Biochemist: The target is the MSHA biogenesis protein MshE: MKASDIHIEPDDTVVRIRQRVDGVLQEHVMKEKRITSALVLRLKLMSGLDISEKRIPQDGRFSVRVANHDIDIRLSTLPTQFGESVVMRLLDQSAAAIVLTTRACLKKCLLVSAI
The starting antibody Fv, numbered sequentially along each chain (H: heavy, L: light, target residues unprefixed), is: VH: DVQLQESGPSLVKPSQTLSLTCSVTGDSITKNNWSWIRKFPGNRLEYMGYVSVDGGASYNPSLKSRISITRDTSKNQYYLDLNSVTTEDTATYYCANQRGAYWGQGTLVTVSA VL: DIVLTQSPATLSVTPGNSVSLSCRASQSVEFAFHWYQQKSHESPRLLIKYISYPASGIPSRFSGSGSGTDFTLSINSVETEDFGMYFCQQRDSRPDTFGGGTKLEIK

Folding the sequences together gives this model.
């Protein structure tokens, strides 16, 4: 199984999370942009990026523990007219590990937004 | 204004553990990833590793079993422990945030009998 | 490990002239490529981040360029405070690595 990039792409009113797994594009649409902004902020913090800088591309790294396995993630940001787009790159892992990693990131976003 | 300051012994005997502290002022250490970098005689720089905002760490594979980077958020400090040192670990040690925007002044650590 | 090779090792220049410092990577580096300055008895100072973006407070005479394996730091009209060591860094592949440095000195 090959590692697949996860793309978090803001649009005018929604944010799209896209991932290609074994050549098949998977997409999730998040309709609440406020929750997605919190997700991007959390990912930038975890990756050691400058959270006050939104106008240049940035690149960083973090680790996530999934099912007793630490997965290293490289995170890149790119400014767009609708906010920052994010690409997360994982090592080649099983589809289950990729799905669990995506769910873990979303869960952490919900905890941040609870305030 | 964020400032970093290394502290610890300047002389360590071979086979012992080198332990350094980085004191951070001007912001909470929970708002950055924090690194240790060392500079050997001859101007060679080596990235040692970092501790992240959630307290996890990642290390240079060349140091893997000897290195520990930890933090204490209540003291706003993070730490380097390097086990089983040899004279080849003699270097100037720097603390820095991961993206390299803030650096300490550096501290020379000599490993000698 | 990605090995970064800086050339020349020493570069002598008369203040007012322009110079270019080279950094060649053993493997392609996509974006996470940075330049640092270190003057005598000082800590490293970030000059250029992400190939071409100046860090905060860096004079406009410093610029960065390159792609793939070839990267360049340019200093237009070198000033006396610019003398010292210059290091390239990649953070594209673990472990993060630095070049061996170029010493910029007065001619």

Structural biologist: All structures and binding effects here are computed estimates that await experimental confirmation.

Biochemist: H:N33 hydrogen-bonds to the M46 backbone and touches G48, while L:F31 rests against P57 and Q58. What happens to binding with H:N33F + L:F31Y?

Structural biologist: It is predicted to get far weaker, with no reliable binding arrangement. Phenylalanine may be too bulky so near the target's backbone, but either change could be responsible.

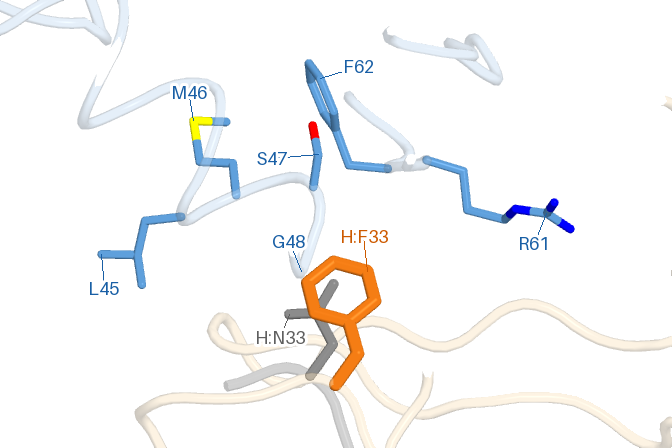
H:N33F is shown near M46, S47 and G48, with the old side chain gray, the new one orange and target residues blue. Here and below, any dashes link polar atoms that lie close in one sampled model; the discussion ignores those that don't recur across predictions.

Biochemist: H:S52 has no stable contact, H:Q98 and L:S93 graze R61, and L:D92 pairs with R74. Does H:S52D + H:Q98D + L:D92Y + L:S93G leave affinity intact?

Structural biologist: Predicted affinity actually increases, making this the reference. H:D98 forms a salt bridge with R61, and H:D52 hydrogen-bonds to the S63 backbone. L:Y92 lies against R89, and the L:G93 backbone bonds to R74. Matching R61's charge plausibly helps, though no change is tested alone.

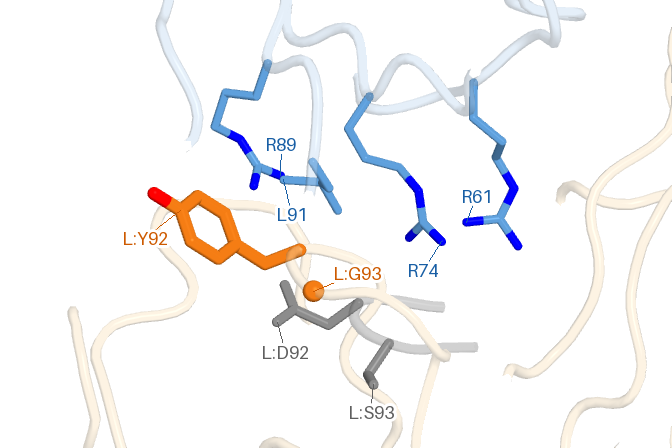
L:D92Y and L:S93G are shown with R61, R74 and R89.

Biochemist: H:N33 now bonds to the S47 and R61 backbones, and L:R94 touches D72. Which binds more tightly, H:N33V + L:R94V or the reference?

Structural biologist: The variant, by prediction, so it becomes the reference. H:V33 sits against S47, and L:V94 meets the target's L91. Compact nonpolar side chains may fit these spots better than the polar originals.

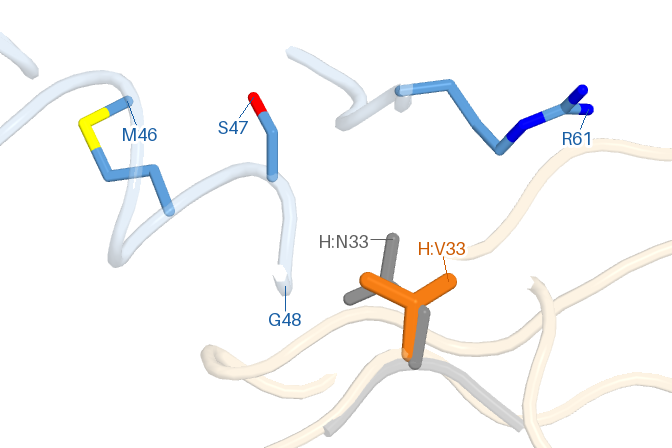
H:N33V is shown with S47, G48 and R61.

Biochemist: H:S58 touches D72, and L:Y50 covers I56 through D59, hydrogen-bonding to D59. Does H:S58D + L:Y50Q bind less or more avidly?

Structural biologist: About equally in the model, so the reference stays. L:Q50 keeps a bond to D59, suggesting the ring is dispensable. H:D58 puts negative charge beside D72, which could mask a gain.

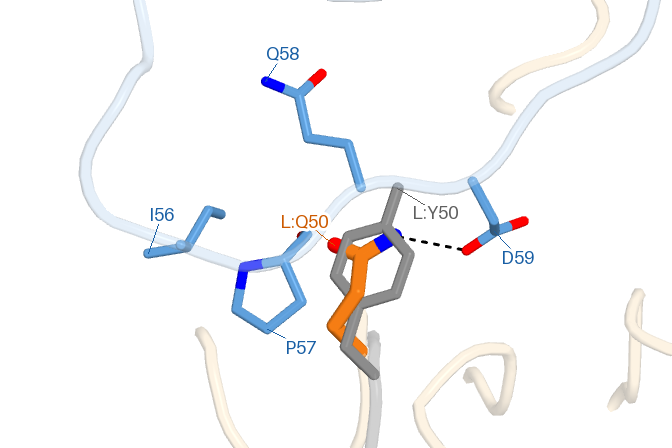
L:Y50Q is shown with I56, P57, Q58 and D59.

Biochemist: L:R91, in CDR-L3, forms a salt bridge with D59, and L:Y92 lies against R89. Does L:R91Y + L:Y92W give better affinity?

Structural biologist: No, far poorer predicted affinity, and the complex is uncertain. Tyrosine cannot balance D59's charge, and the bulkier rings may crowd the loop.

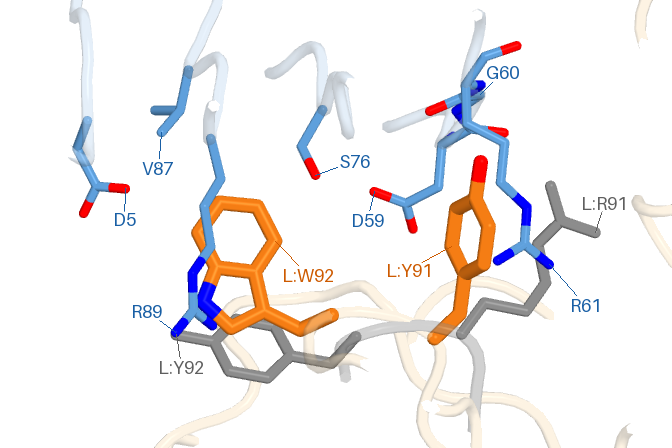
L:R91Y and L:Y92W are shown with D59, R61 and R89.

Biochemist: H:D98 pairs with R61, H:R99 contacts G48 and L49, the L:G93 backbone bonds to R74, and L:V94 touches L91. What happens with H:D98H + H:R99K + L:G93E + L:V94L?

Structural biologist: Computed binding gets much weaker. H:H98 bonds to D59 and H:K99 to Q58, while L:E93 touches L91 and L:L94 touches D72. The lost H:D98 salt bridge and L:G93 backbone bond probably outweigh these contacts.

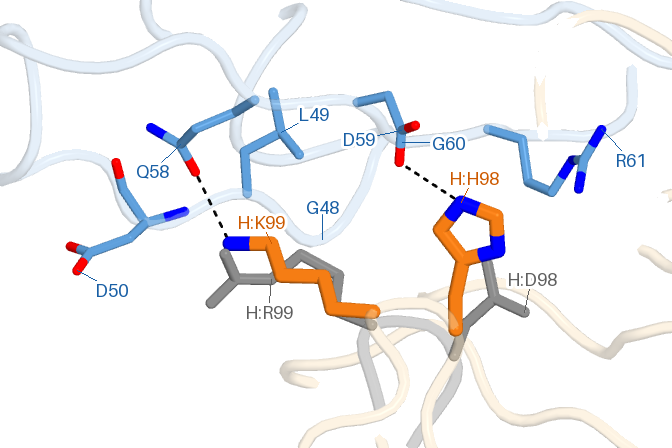
H:R99K and H:D98H are shown with G48, Q58, D59 and R61.

Biochemist: L:F31 brushes L78, framework L:K49 brushes I56, and L:Y50 and L:Y53 both cover I56 and P57. Does affinity survive L:F31L + L:K49E + L:Y50N + L:Y53F?

Structural biologist: No, predicted affinity drops sharply, and the binder shifts on the target. L:N50 retains only a bond to D59, L:L31 and L:F53 touch P57, and L:E49 has no lasting partner. These contacts don't single out a cause.

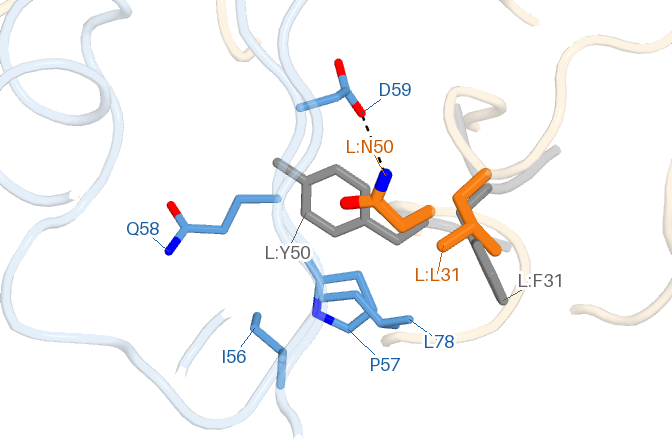
L:Y50N and L:F31L are shown with P57, D59 and L78.

Biochemist: H:I29 has no stable contact, H:N32 skims G48, H:R99 bonds to the G48 backbone, and L:A32 skims D59. Which binds more tightly, H:I29V + H:N32Q + H:R99K + L:A32L or the reference?

Structural biologist: Neither; the predictions look equivalent, and the reference stays. H:K99 preserves the G48 bond, so lysine seems tolerable there. L:L32 leans on D59, perhaps offsetting contacts lost elsewhere, while H:V29 and H:Q32 engage nothing steadily.

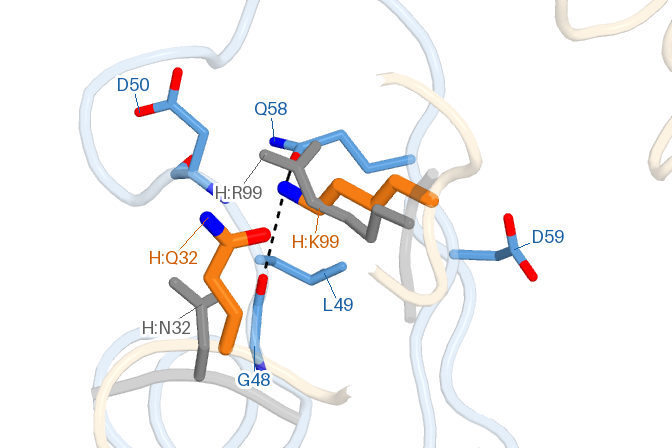
H:R99K and H:N32Q are shown with G48, L49 and D50.

Biochemist: H:D54 pairs with K108, H:S58 touches D72, L:R91 pairs with D59, and L:P95 has no steady partner. Does H:D54F + H:S58R + L:R91K + L:P95E bind less or more avidly?

Structural biologist: Less avidly, the model says. H:F54 reaches M46 and F62, H:R58 bonds to S63, and L:E95 finds no partner. But the K108 bridge goes, and L:K91 loses D59 while staying near positive R61. Those charge losses may explain the decline.

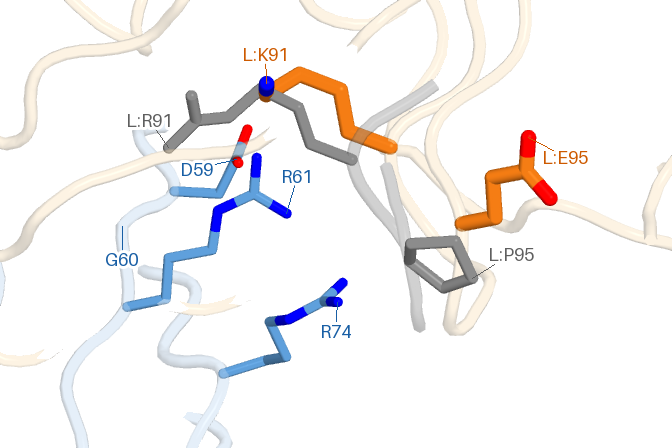
L:R91K and L:P95E are shown with D59, R61 and R74.

Biochemist: H:Y50, in CDR-H2, lies against R61 and F62 and bonds to D72 and the F62 backbone. L:Y53 covers I56 and P57. Does H:Y50S + L:Y53M give better affinity?

Structural biologist: No, much poorer by prediction, with no dependable placement. Serine lacks tyrosine's surface and reach, although losing the light-chain ring could also matter.

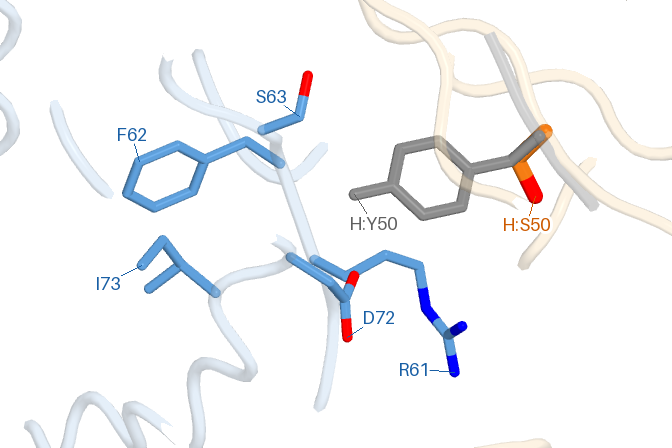
H:Y50S, overlaid on the reference pose, is shown with R61, F62 and D72.

Biochemist: The H:A57 backbone bonds to S63, L:A32 skims D59, L:R91 pairs with D59, and L:D96 pairs with R61 and R74. What happens with H:A57Y + L:A32L + L:R91F + L:D96T?

Structural biologist: Predicted binding gets far weaker, and no convincing complex emerges. L:A32L appeared in a neutral variant earlier, so suspicion falls more on the removed charges or the bulk of H:Y57.

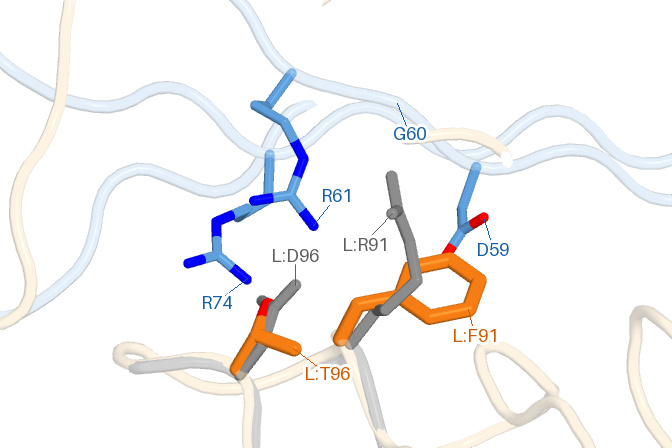
L:R91F and L:D96T, overlaid on the reference pose, are shown with D59, R61 and R74.

Biochemist: H:A101 makes no stable contact, and L:Y50 still spans I56 through D59. Does H:A101N + L:Y50T leave affinity intact?

Structural biologist: Modelled affinity actually rises, and this becomes the reference. L:T50 nestles against P57 and bonds to its backbone, while H:R99 gains a salt bridge with D50. Threonine's short reach may suit that backbone, though H:N101, still without a partner, could help indirectly.

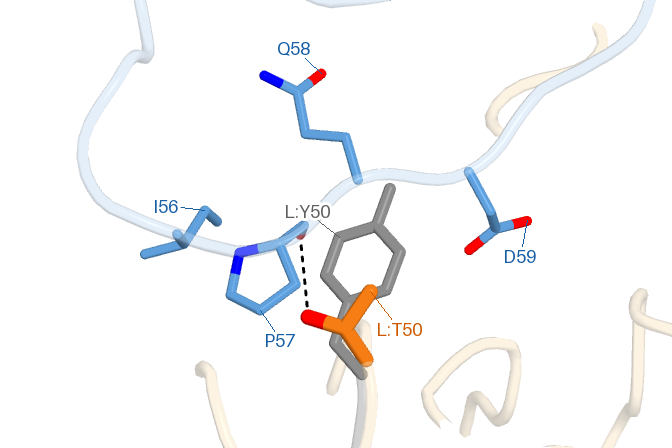
L:Y50T is shown with I56, P57, Q58 and D59.

Biochemist: H:G56 grazes S63 and D70, and H:R99, in CDR-H3, lies along G48 through D50. Which binds more tightly, H:G56F + H:R99G or the reference?

Structural biologist: The reference is predicted to. H:F56 gains contact with S63, R65 and D70, but H:G99 loses hold of the loop. The added ring apparently cannot replace arginine's salt bridge and backbone bond.

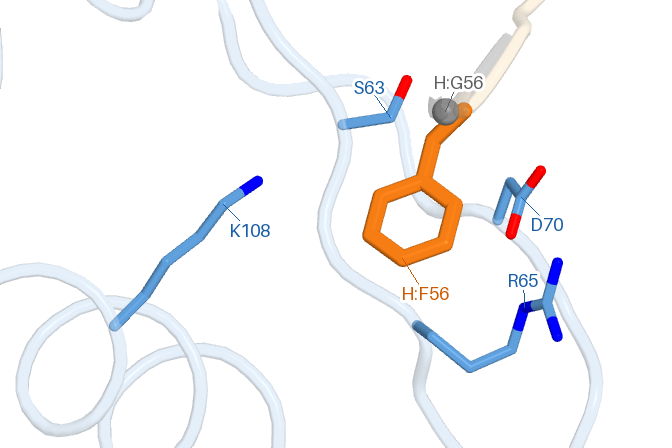
H:G56F is shown with S63, R65 and D70.

Biochemist: H:N32 skims G48, H:S58 touches D72, H:D98 pairs with R61, and L:Y53 covers I56 and P57. Does H:N32F + H:S58E + H:D98L + L:Y53Q bind less or more avidly?

Structural biologist: Far less avidly in the prediction, which settles on no clear arrangement. Leucine cannot balance R61's charge, but the other changes may share the blame.

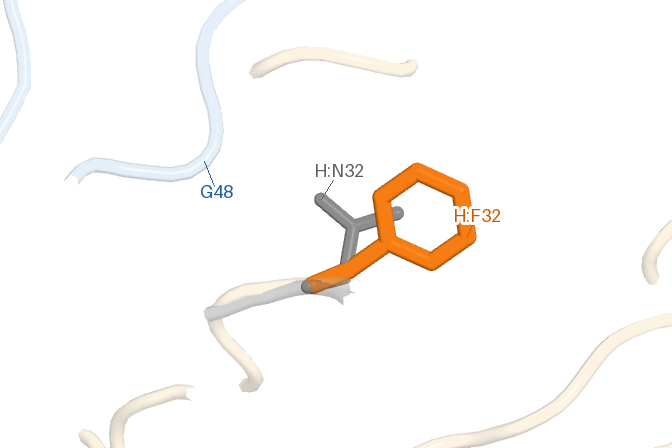
H:N32F, overlaid on the reference pose, is shown with G48.

Biochemist: L:H34 and L:R91 both bond to D59, L:Y92 lies against R89, and L:V94 touches L91. Does L:H34F + L:R91N + L:Y92N + L:V94S give better affinity?

Structural biologist: No, far poorer computed affinity, without a trustworthy complex. Stripping these partners from D59 while shrinking the CDR-L3 contact surface probably removes too much.

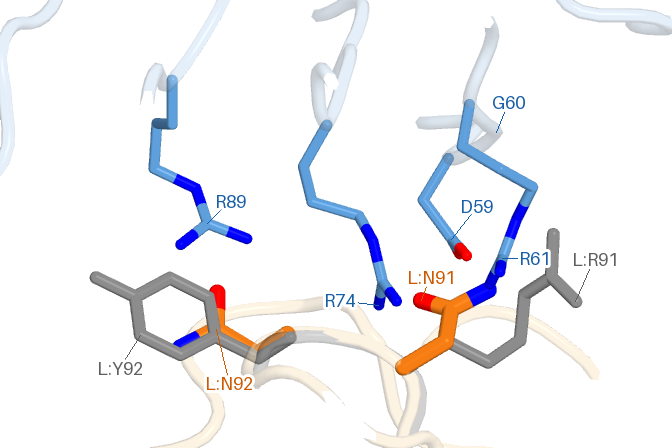
L:R91N and L:Y92N, overlaid on the reference pose, are shown with D59, R74 and R89.

Biochemist: H:V33 rests against S47 and G48, and L:R91 still pairs with D59. What happens with H:V33T + L:R91D?

Structural biologist: Binding is predicted to weaken greatly. L:D91 puts negative charge beside D59, L:H34 loses its bond there, and H:T33 only grazes the target. Repulsion is the likeliest cause, though threonine may contribute.

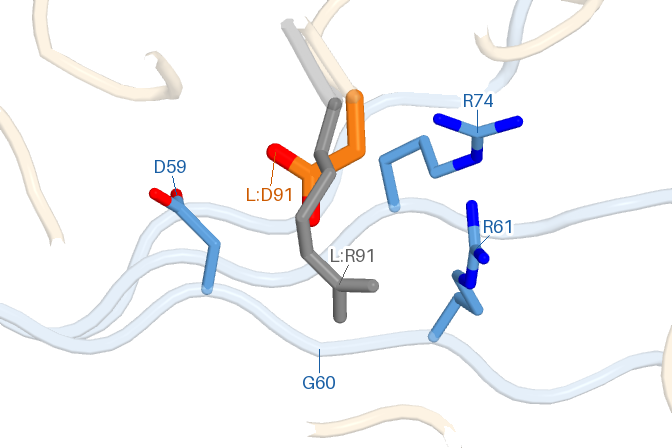
L:R91D is shown with D59, R61 and R74.

Biochemist: Which design comes out best overall?

Structural biologist: The one carrying H:N33V + H:S52D + H:Q98D + H:A101N + L:Y50T + L:D92Y + L:S93G + L:R94V. Its interface is confidently modelled, and its predicted binding is far better than at the start.
Its sequence is: VH: DVQLQESGPSLVKPSQTLSLTCSVTGDSITKNVWSWIRKFPGNRLEYMGYVDVDGGASYNPSLKSRISITRDTSKNQYYLDLNSVTTEDTATYYCANDRGNYWGQGTLVTVSA VL: DIVLTQSPATLSVTPGNSVSLSCRASQSVEFAFHWYQQKSHESPRLLIKTISYPASGIPSRFSGSGSGTDFTLSINSVETEDFGMYFCQQRYGVPDTFGGGTKLEIK

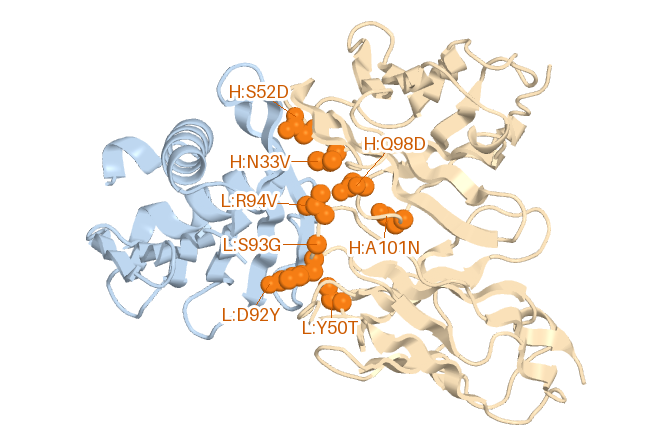
The whole final complex is shown with the target pale blue, the binder pale orange and the changed side chains as orange spheres.

Biochemist: What does this target want from a binder?

Structural biologist: The predictions favor matched charges, especially along the strand carrying D59 and R61. D59 takes arginine at L:91, supported by L:H34. Every variant replacing that arginine fares worse, even with lysine, though always alongside other changes. Aspartates at H:98 and L:96 meet R61, the latter also reaching R74. H:D52 and H:D54 pair with K108, and a long, positive side chain at H:99 holds the loop from G48 to D50.

Around these, the models favor tyrosines at H:50 against R61 and F62, at L:53 over I56 and P57, and at L:92 against R89. Small residues suit other spots: valine at H:33 and L:94, threonine at L:50, and glycine at L:93.

They argue against negative charge beside D59, bulk at H:33, shrinking H:Y50, and trading salt bridges for nonpolar contact. Since the changes come in groups, each preference remains an inference.